Interviewer: A lone tyrosine stands among the helical residues of this site. The target is a DUF4367 domain-containing protein from Araneus ventricosus, possibly a single domain of it: MDISIEKLNANNYSTWKEDDKVVLREKGSWRIITEEEKVPNKLSGIEGEEVRTYQKLLKDYNLRKDRAYSVIYLSSEKEYRLLIAGIEDPVKAWKILEDVM

The binder is a nanobody, numbered sequentially along its chain, and starts as: QVQLVESGGGLVQPGGSLRLSCAASGFTLSSHTMSWVRQAPGEGFEWVSSIKPDGRVRDGDSAKGRFTTSRDDAKNTLYLQMSNLQPEDTGVYYCATPPQRSPGSSGMSWGQGTQVTVSS

The two are predicted to dock like this:
């Protein structure tokens, strides 16, 4: 993580949320959190280069989704990490923290 | 000093109901987001539900349609009404809240938990 932000604690959710959005945007992951970017669709009947293009897009999407979870997890203090550790879905993790805070 | 004490757990058959209570002291419960969290044997923690200071309730997947979170401000007590309980609901149920006035504190305040066991 290239950017240092204060970890989520009981007193800083509003500031943490805005700082984390900035990090997530920098990683290209914020639109995955908001679900504005959807998982790439595989069109039926494609072969060869089109399959490779789809696989590349899916790999990139999955990498950025994993990065989003890592940002949220690592920017949270230990007790908040416990609430999201079993989920490993950044969309759900973000919502859980919003609903707890 | 913040204290949270859960009670109301027990053994119940599948399809049964329980009401859990969380008595709070040392703070006004309705001024904070309060959460129910559970831990099944050998598993990590799972967020169950939260109630906001304004009374809005947010349910996790496990609670939707079966569990109701409420509070009684006069008694400073949080409740979880559980219905249609199933074996996968077995675990220790905790109430929790972020600490508000502890200098340097970054964690949540937790109760000791109450055991819920659902077995056929």
């Amino acid at each position: 993580m290239d950017i240092s932000i204060e970890k989520l604690n009981a007193n800083n959710y509003s500031t943490w949320k805005e700082d984390d959005k900035v990090v997530l945007r920098e990683k290209g992951s914020w639109r995955i959190i908001t679900e504005e970017e959807k998982v790439p669709n595989k069109l039926s009947g494609i072969e060869g280069e089109e399959v490779r293009t789809y696989q590349k897009l899916l790999k990139d999407y999955n990498l950025r989704k994993d990065r989003a979870y890592s940002v949220i997890y690592l920017s949270s203090e230990k007790e908040y990490r416990l609430l999201i550790a079993g989920i490993e879905d950044p969309v759900k993790a973000w919502k859980i923290l919003e609903d707890v805070m | 000093q913040v204290q949270l004490v859960e009670s109301g757990g027990g053994l119940v058959q599948p399809g049964g109901s329980l009401r859990l209570s969380c008595a709070a002291s040392g703070f006004t419960l309705s001024s904070h987001t309060m959460s129910w969290v559970r831990q099944a044997p050998g598993e990590g923690f799972e967020w169950v539900s939260s109630i906001k200071p304004d009374g809005r309730v947010r349910d996790g997947d496990s609670a939707k349609g079966r569990f109701t979170t409420s509070r009684d401000d006069a008694k400073n007590t949080l409740y979880l009404q559980m219905s249609n309980l199933q074996p996968e609901d077995t675990g220790v149920y905790y109430c929790a809240t972020p600490p508000q006035r502890s200098p340097g504190s970054s964690g949540m305040s937790w109760g000791q938990g109450t055991q819920v066991t659902v077995s056929s």

Where do they meet?

Designer: The tyrosine is the target's Y80. Nearby are helical L82, L83, I96, D99 and V100, terminal M101, and a loop of N9, A10 and N11. The binder reaches them with its framework and all three CDR loops. Every structure and effect on binding here is a computed, presumably reasonable guess, and none is measured.

Interviewer: What does M108->L do in the binder's CDR3?

Designer: M108 rests against the target's Y80 and V100. With leucine, the design is predicted to bind better and becomes the reference, the best so far, on which further changes are made. L108 contacts Y80 and L83, and its backbone hydrogen-bonds to E79. A compact, branched side chain may suit this hydrophobic patch.

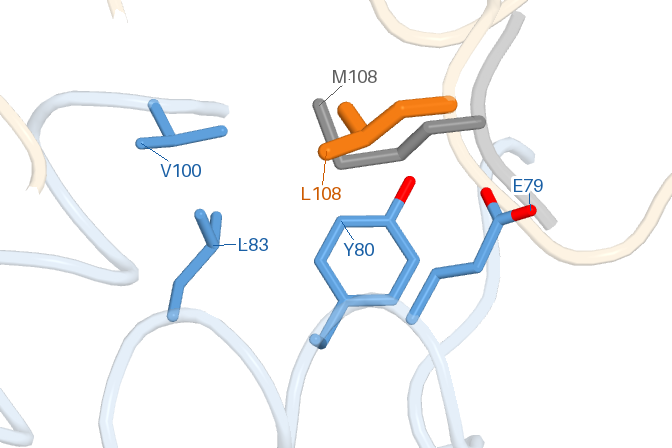
M108->L beside target E79, Y80, L83 and V100, with the old side chain gray, the new one orange and target residues blue. Each close-up shows one of several predicted models, with close polar atoms joined by dashes; the text follows the consensus of the predictions, so the two can differ.

Interviewer: And S35->N + P98->G?

Designer: S35 in CDR1 grazes the target's V100, while P98 in CDR3 lies against A10 and M101. Computed binding goes down. N35 reaches V100, but G98 only skims A10 and Y80. Binder T33, P99 and G107 also lose contacts. Removing proline may loosen the loop, though either change could be responsible.

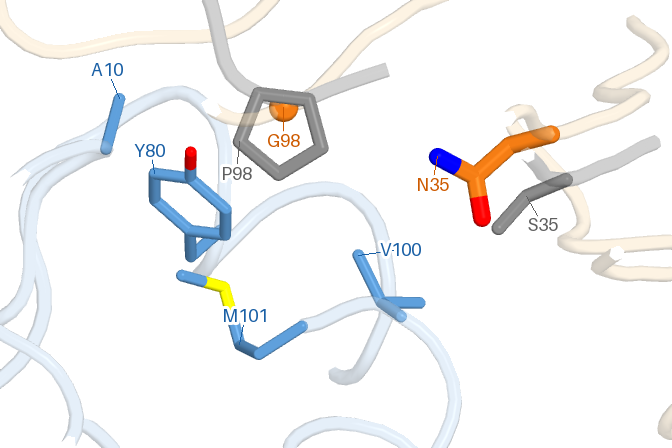
S35->N + P98->G with target A10, Y80, V100 and M101.

Interviewer: What about S105->H + S106->H in CDR3?

Designer: S105 brushes the target's N11, and S106 touches E77. The modelled interaction is about the same, so the serines stay. H105 bonds to N11 through its backbone, while H106 meets N9 and forms a backbone hydrogen bond with A10. New contacts need not bring a net gain.

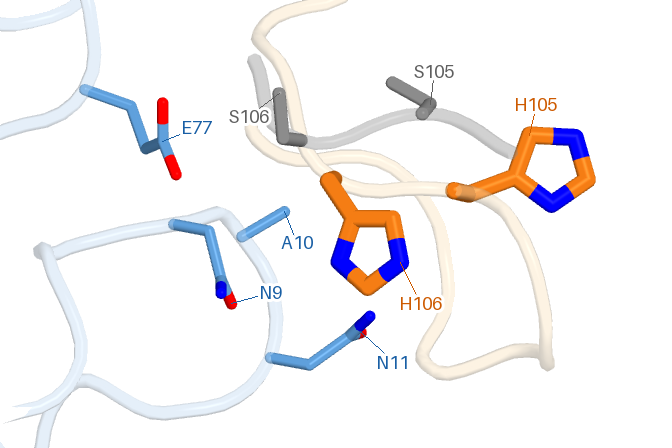
S105->H + S106->H with target N9, A10, N11 and E77.

Interviewer: How does Q100->K fare?

Designer: The binder's Q100, in CDR3, has only a faint contact with the target's N11. The change is predicted to be advantageous and joins the reference. Lysine is just as marginal there, but binder P98 now reaches target V100. The effect may be indirect, since no new salt bridge explains it.

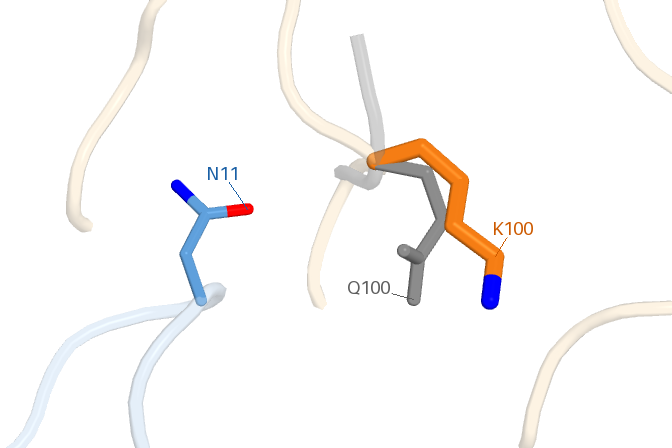
Q100->K with target N11.

Interviewer: What happens with S106->G?

Designer: In this reference, S106 shares a backbone hydrogen bond with the target's A10. Computed binding holds level, and the change is not adopted. Glycine merely grazes N9 and A10, so that bond seems dispensable.

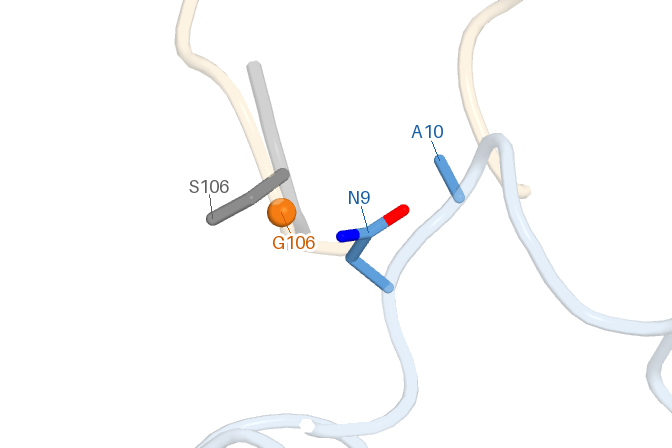
S106->G with target N9 and A10.

Interviewer: And R101->A, also in CDR3?

Designer: The binder's R101 lies against the target's N11 and hydrogen-bonds to it through the backbone. The variant is predicted to bind far worse, and no reliable arrangement of the complex emerges. Alanine retains a backbone, so the long side chain probably matters, through packing or by supporting the loop.

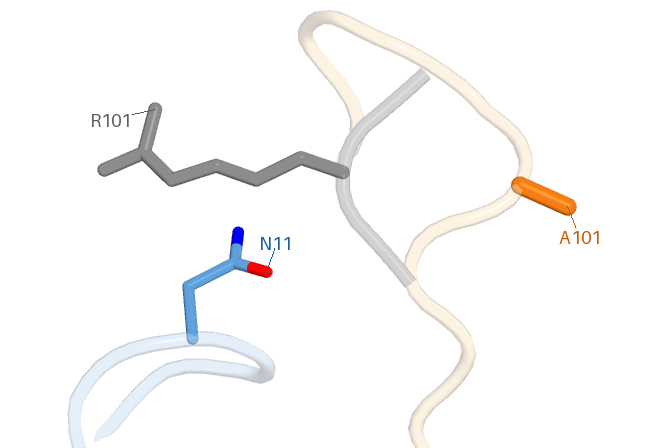
R101->A overlaid on the reference pose, with target N11.

Interviewer: What comes of P98->W + L108->D?

Designer: P98 contacts the target's A10, V100 and M101, while L108 sits against Y80 and L83 and bonds to E79. The modelled interaction gets much weaker, leaving the binder's placement uncertain. Tryptophan may be too bulky, and aspartate would bring negative charge to a hydrophobic patch beside E79. Their effects cannot be separated.

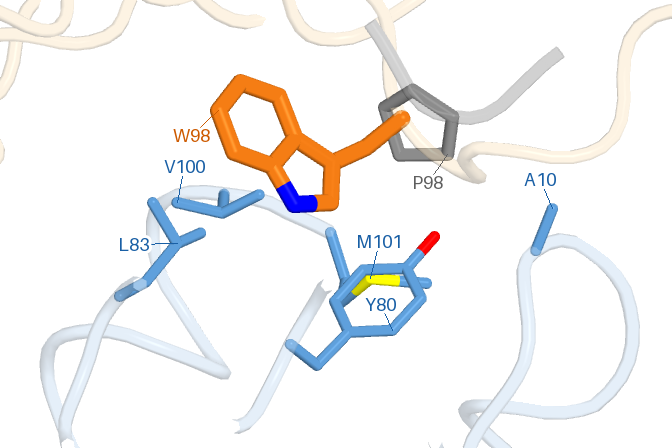
P98->W, from the pair, overlaid on the reference pose with target A10, Y80, L83, V100 and M101.

Interviewer: How about P98->S + S106->K?

Designer: P98 has those same partners, and S106 its backbone bond to target A10. The design is predicted to bind worse. S98 keeps A10 and M101 and hydrogen-bonds to Y80, but loses V100. K106 keeps the A10 bond and adds N9. The backbone bond from binder G107 to Y80 disappears, as it does in the design with G98, so proline may help position the loop, though neither pair isolates it.

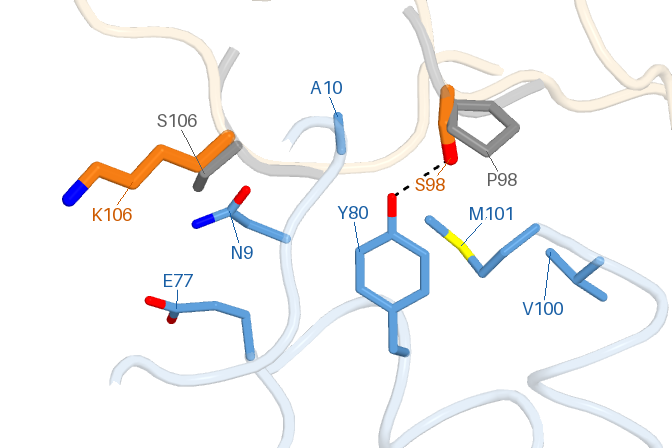
P98->S + S106->K with target N9, A10, E77, Y80, V100 and M101.

Interviewer: What does L108->F do?

Designer: Leucine nestles against the target's Y80 and L83, with its backbone bonded to E79. Computed binding drops. Phenylalanine touches all of these and V100 too, but the hydrogen bond is gone. The ring may be too large to let the backbone settle.

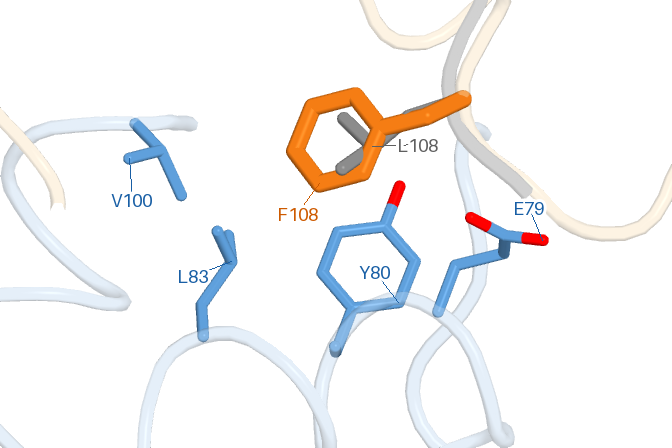
L108->F with target E79, Y80, L83 and V100.

Interviewer: And K52->R in CDR2?

Designer: K52 lies along the target's D99 and hydrogen-bonds to the backbone of E98 and D99. The swap is predicted to be severely damaging, with no dependable binding geometry. Both residues are positive, so shape probably matters: lysine's small tip may fit the carbonyls at this helix end where arginine's broad, flat group cannot.

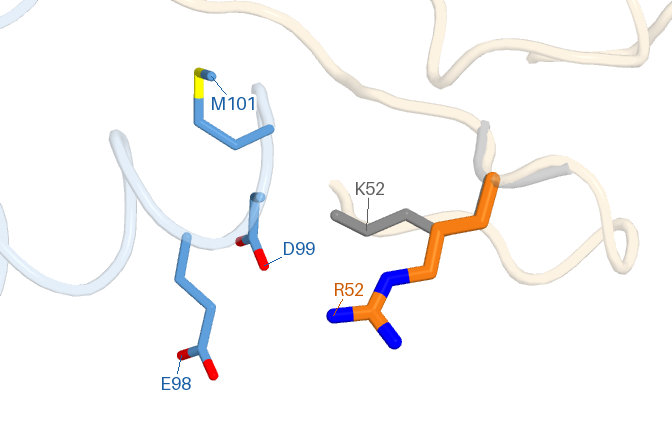
K52->R overlaid on the reference pose, with target E98, D99 and M101.

Interviewer: What about L108->Q?

Designer: The starting point is again leucine against target E79, Y80 and L83. Computed binding falls sharply, and the model cannot place the binder with confidence. Glutamine is similar in size but polar, which suggests this patch needs a hydrophobic partner.

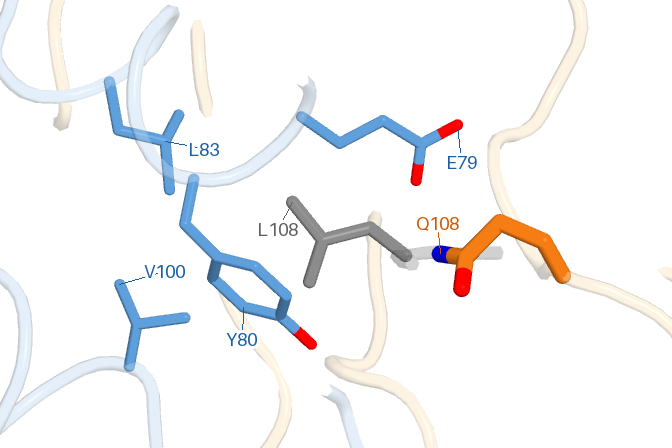
L108->Q overlaid on the reference pose, with target E79, Y80, L83 and V100.

Interviewer: And its neighbour, G107->L?

Designer: G107 makes a backbone hydrogen bond to the target's Y80. The modelled interaction becomes far weaker. Yet leucine keeps that bond, adds one to E79, and touches N9 and E77. Binder S106 loses its bond to A10, but that loss is harmless in S106->G, so the contacts explain little. The loop may need a conformation that favors glycine.

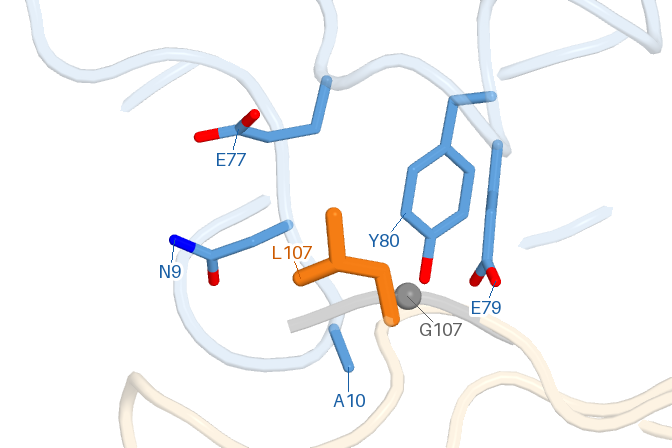
G107->L with target N9, A10, E77, E79 and Y80.

Interviewer: How does P99->R + S106->G fare in CDR3?

Designer: P99 leans on the target's A10, and S106 bonds to its backbone. This pair is predicted to bind better, and both changes enter the reference. R99 only brushes A10, and G106 skims N9, A10 and N11, so the contacts offer no clear reason. Since S106->G alone is neutral, the gain presumably comes from arginine or from the combination.

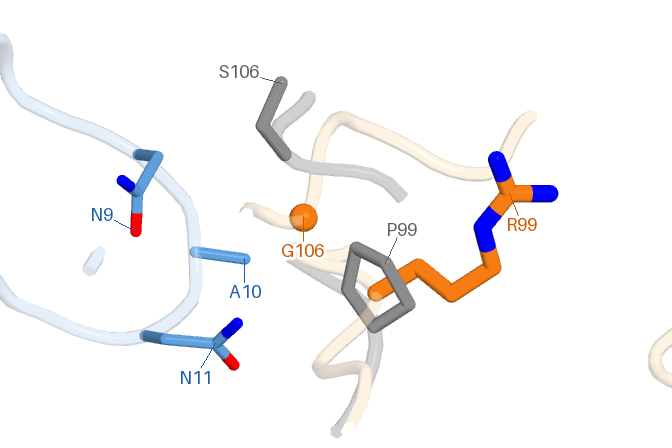
P99->R + S106->G with target N9, A10 and N11.

Interviewer: What happens with L108->M in this setting?

Designer: L108 now lies against the target's E79, Y80 and L83, still bonded to E79. The return to methionine is predicted to be tolerated, with little difference, and leucine stays. M108 keeps the backbone bond and trades L83 for V100. It lacks that bond in the starting design, so leucine's earlier advantage may depend on the surrounding loop.

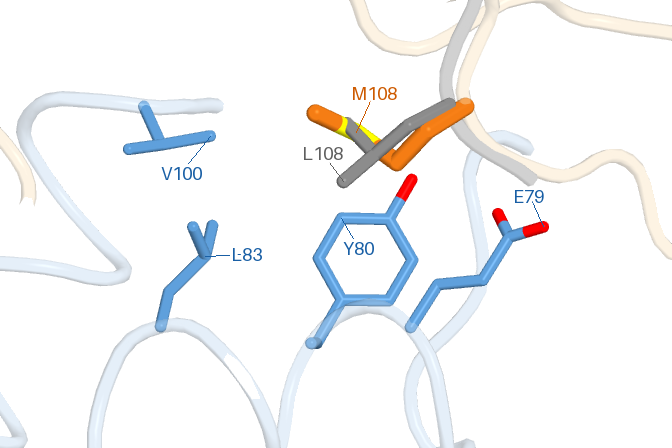
L108->M with target E79, Y80, L83 and V100.

Interviewer: And S35->G + S105->D?

Designer: S35 grazes the target's V100, and S105 now rests on N9. Computed binding goes down. G35 has no lasting contact, and D105 sits near the similarly charged E79. The backbone bond to E79 shifts from binder L108 to G106. Repulsion is plausible, though the glycine may contribute.

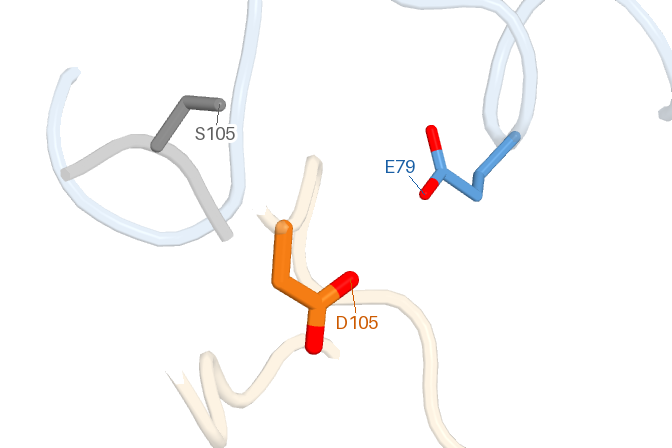
S105->D, from the pair, near target E79, with the old binder overlaid on the new pose.

Interviewer: What does S50->Q do in CDR2?

Designer: S50 hydrogen-bonds to the backbone of the target's D99. The design is predicted to bind much worse. Glutamine keeps that bond and binder F45 gains L83, but T33 loses its hold on V100 and M101. The longer side chain may push the target's tail away from CDR1.

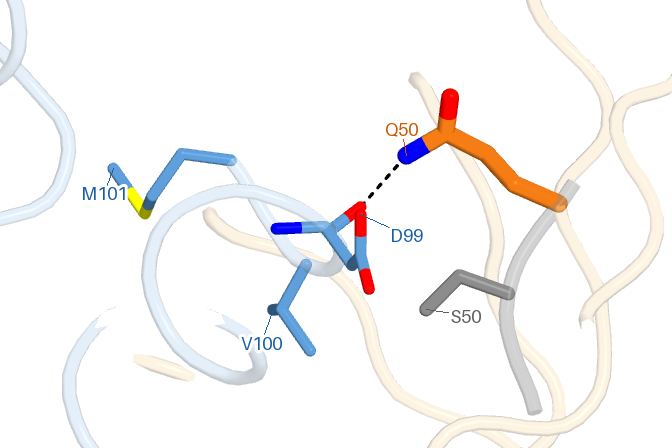
S50->Q with target D99, V100 and M101.

Interviewer: How about S105->Y + G106->T?

Designer: S105 touches the target's N9, and G106 sits lightly by N9, A10 and N11. The modelled interaction weakens. Y105 makes a backbone bond to N11 and T106 meets N9 and E77, while binder L108 no longer presses against E79. The pair may shift the loop, but bulk alone is a poor explanation, given that histidines are tolerated here earlier.

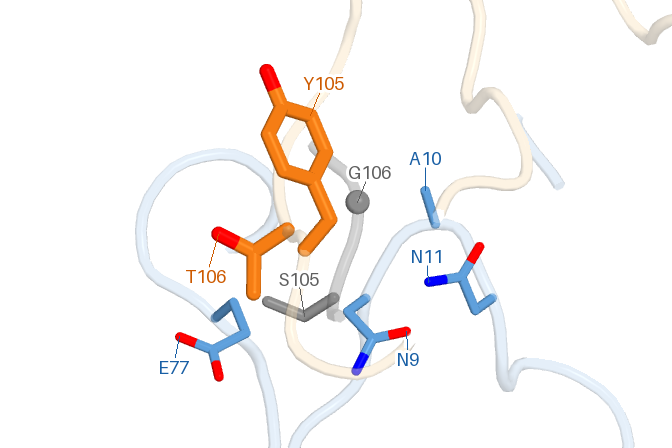
S105->Y + G106->T with target N9, A10, N11 and E77.

Interviewer: And P98->M + L108->M?

Designer: P98 contacts the target's A10, V100 and M101, and L108 contacts E79, Y80 and L83. Computed binding goes far down, with no trustworthy model of the complex. L108->M alone is neutral, which points to P98->M, by itself or in combination. Proline's rigid ring probably supplies something that hydrophobicity cannot.

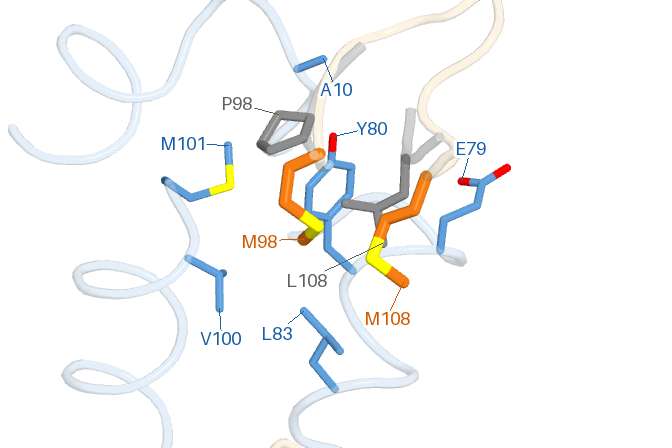
P98->M + L108->M overlaid on the reference pose, with target A10, E79, Y80, L83, V100 and M101.

Interviewer: Which design comes out best overall?

Designer: The one with P99->R + Q100->K + S106->G + M108->L. It is predicted to bind far better than the start, with moderate confidence in the interface. Its sequence is: QVQLVESGGGLVQPGGSLRLSCAASGFTLSSHTMSWVRQAPGEGFEWVSSIKPDGRVRDGDSAKGRFTTSRDDAKNTLYLQMSNLQPEDTGVYYCATPRKRSPGSGGLSWGQGTQVTVSS

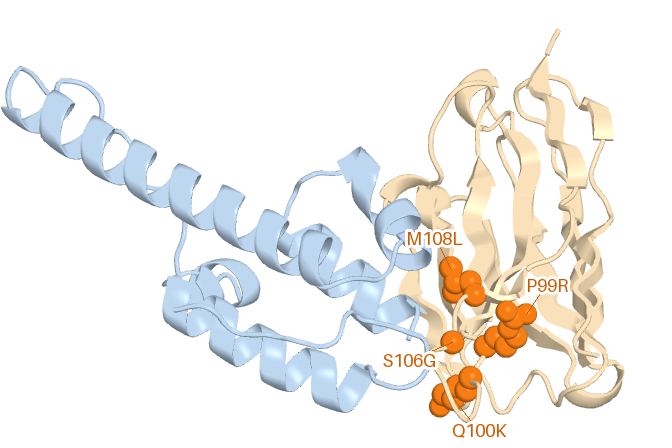
The whole final complex, with the target pale blue, the binder pale orange and side chains that differ from the start as orange spheres.

Interviewer: What does this target want from a binder?

Designer: The predictions favor hydrophobic cover for its helices, edged with well-placed hydrogen bonds. Binder V37, F45 and W47 cover target L83, L82 and the region from I96 to V100, while D61 pairs with K92, although none of these is varied. Target Y80 and L83 suit leucine at binder position 108, with methionine comparable in the final loop. At the target's tail, the model favors small S50 and lysine at 52, with T33 holding V100 and M101.

In CDR3, it favors keeping P98, R101 against target N11, and G107 beside Y80. R99 and K100 accompany predicted gains for unclear reasons, and positions 105 and 106 allow some variety. The predictions argue against polar or aromatic residues at 108, against larger ones at 50, 52 and 107, and tentatively against negative charge near E79.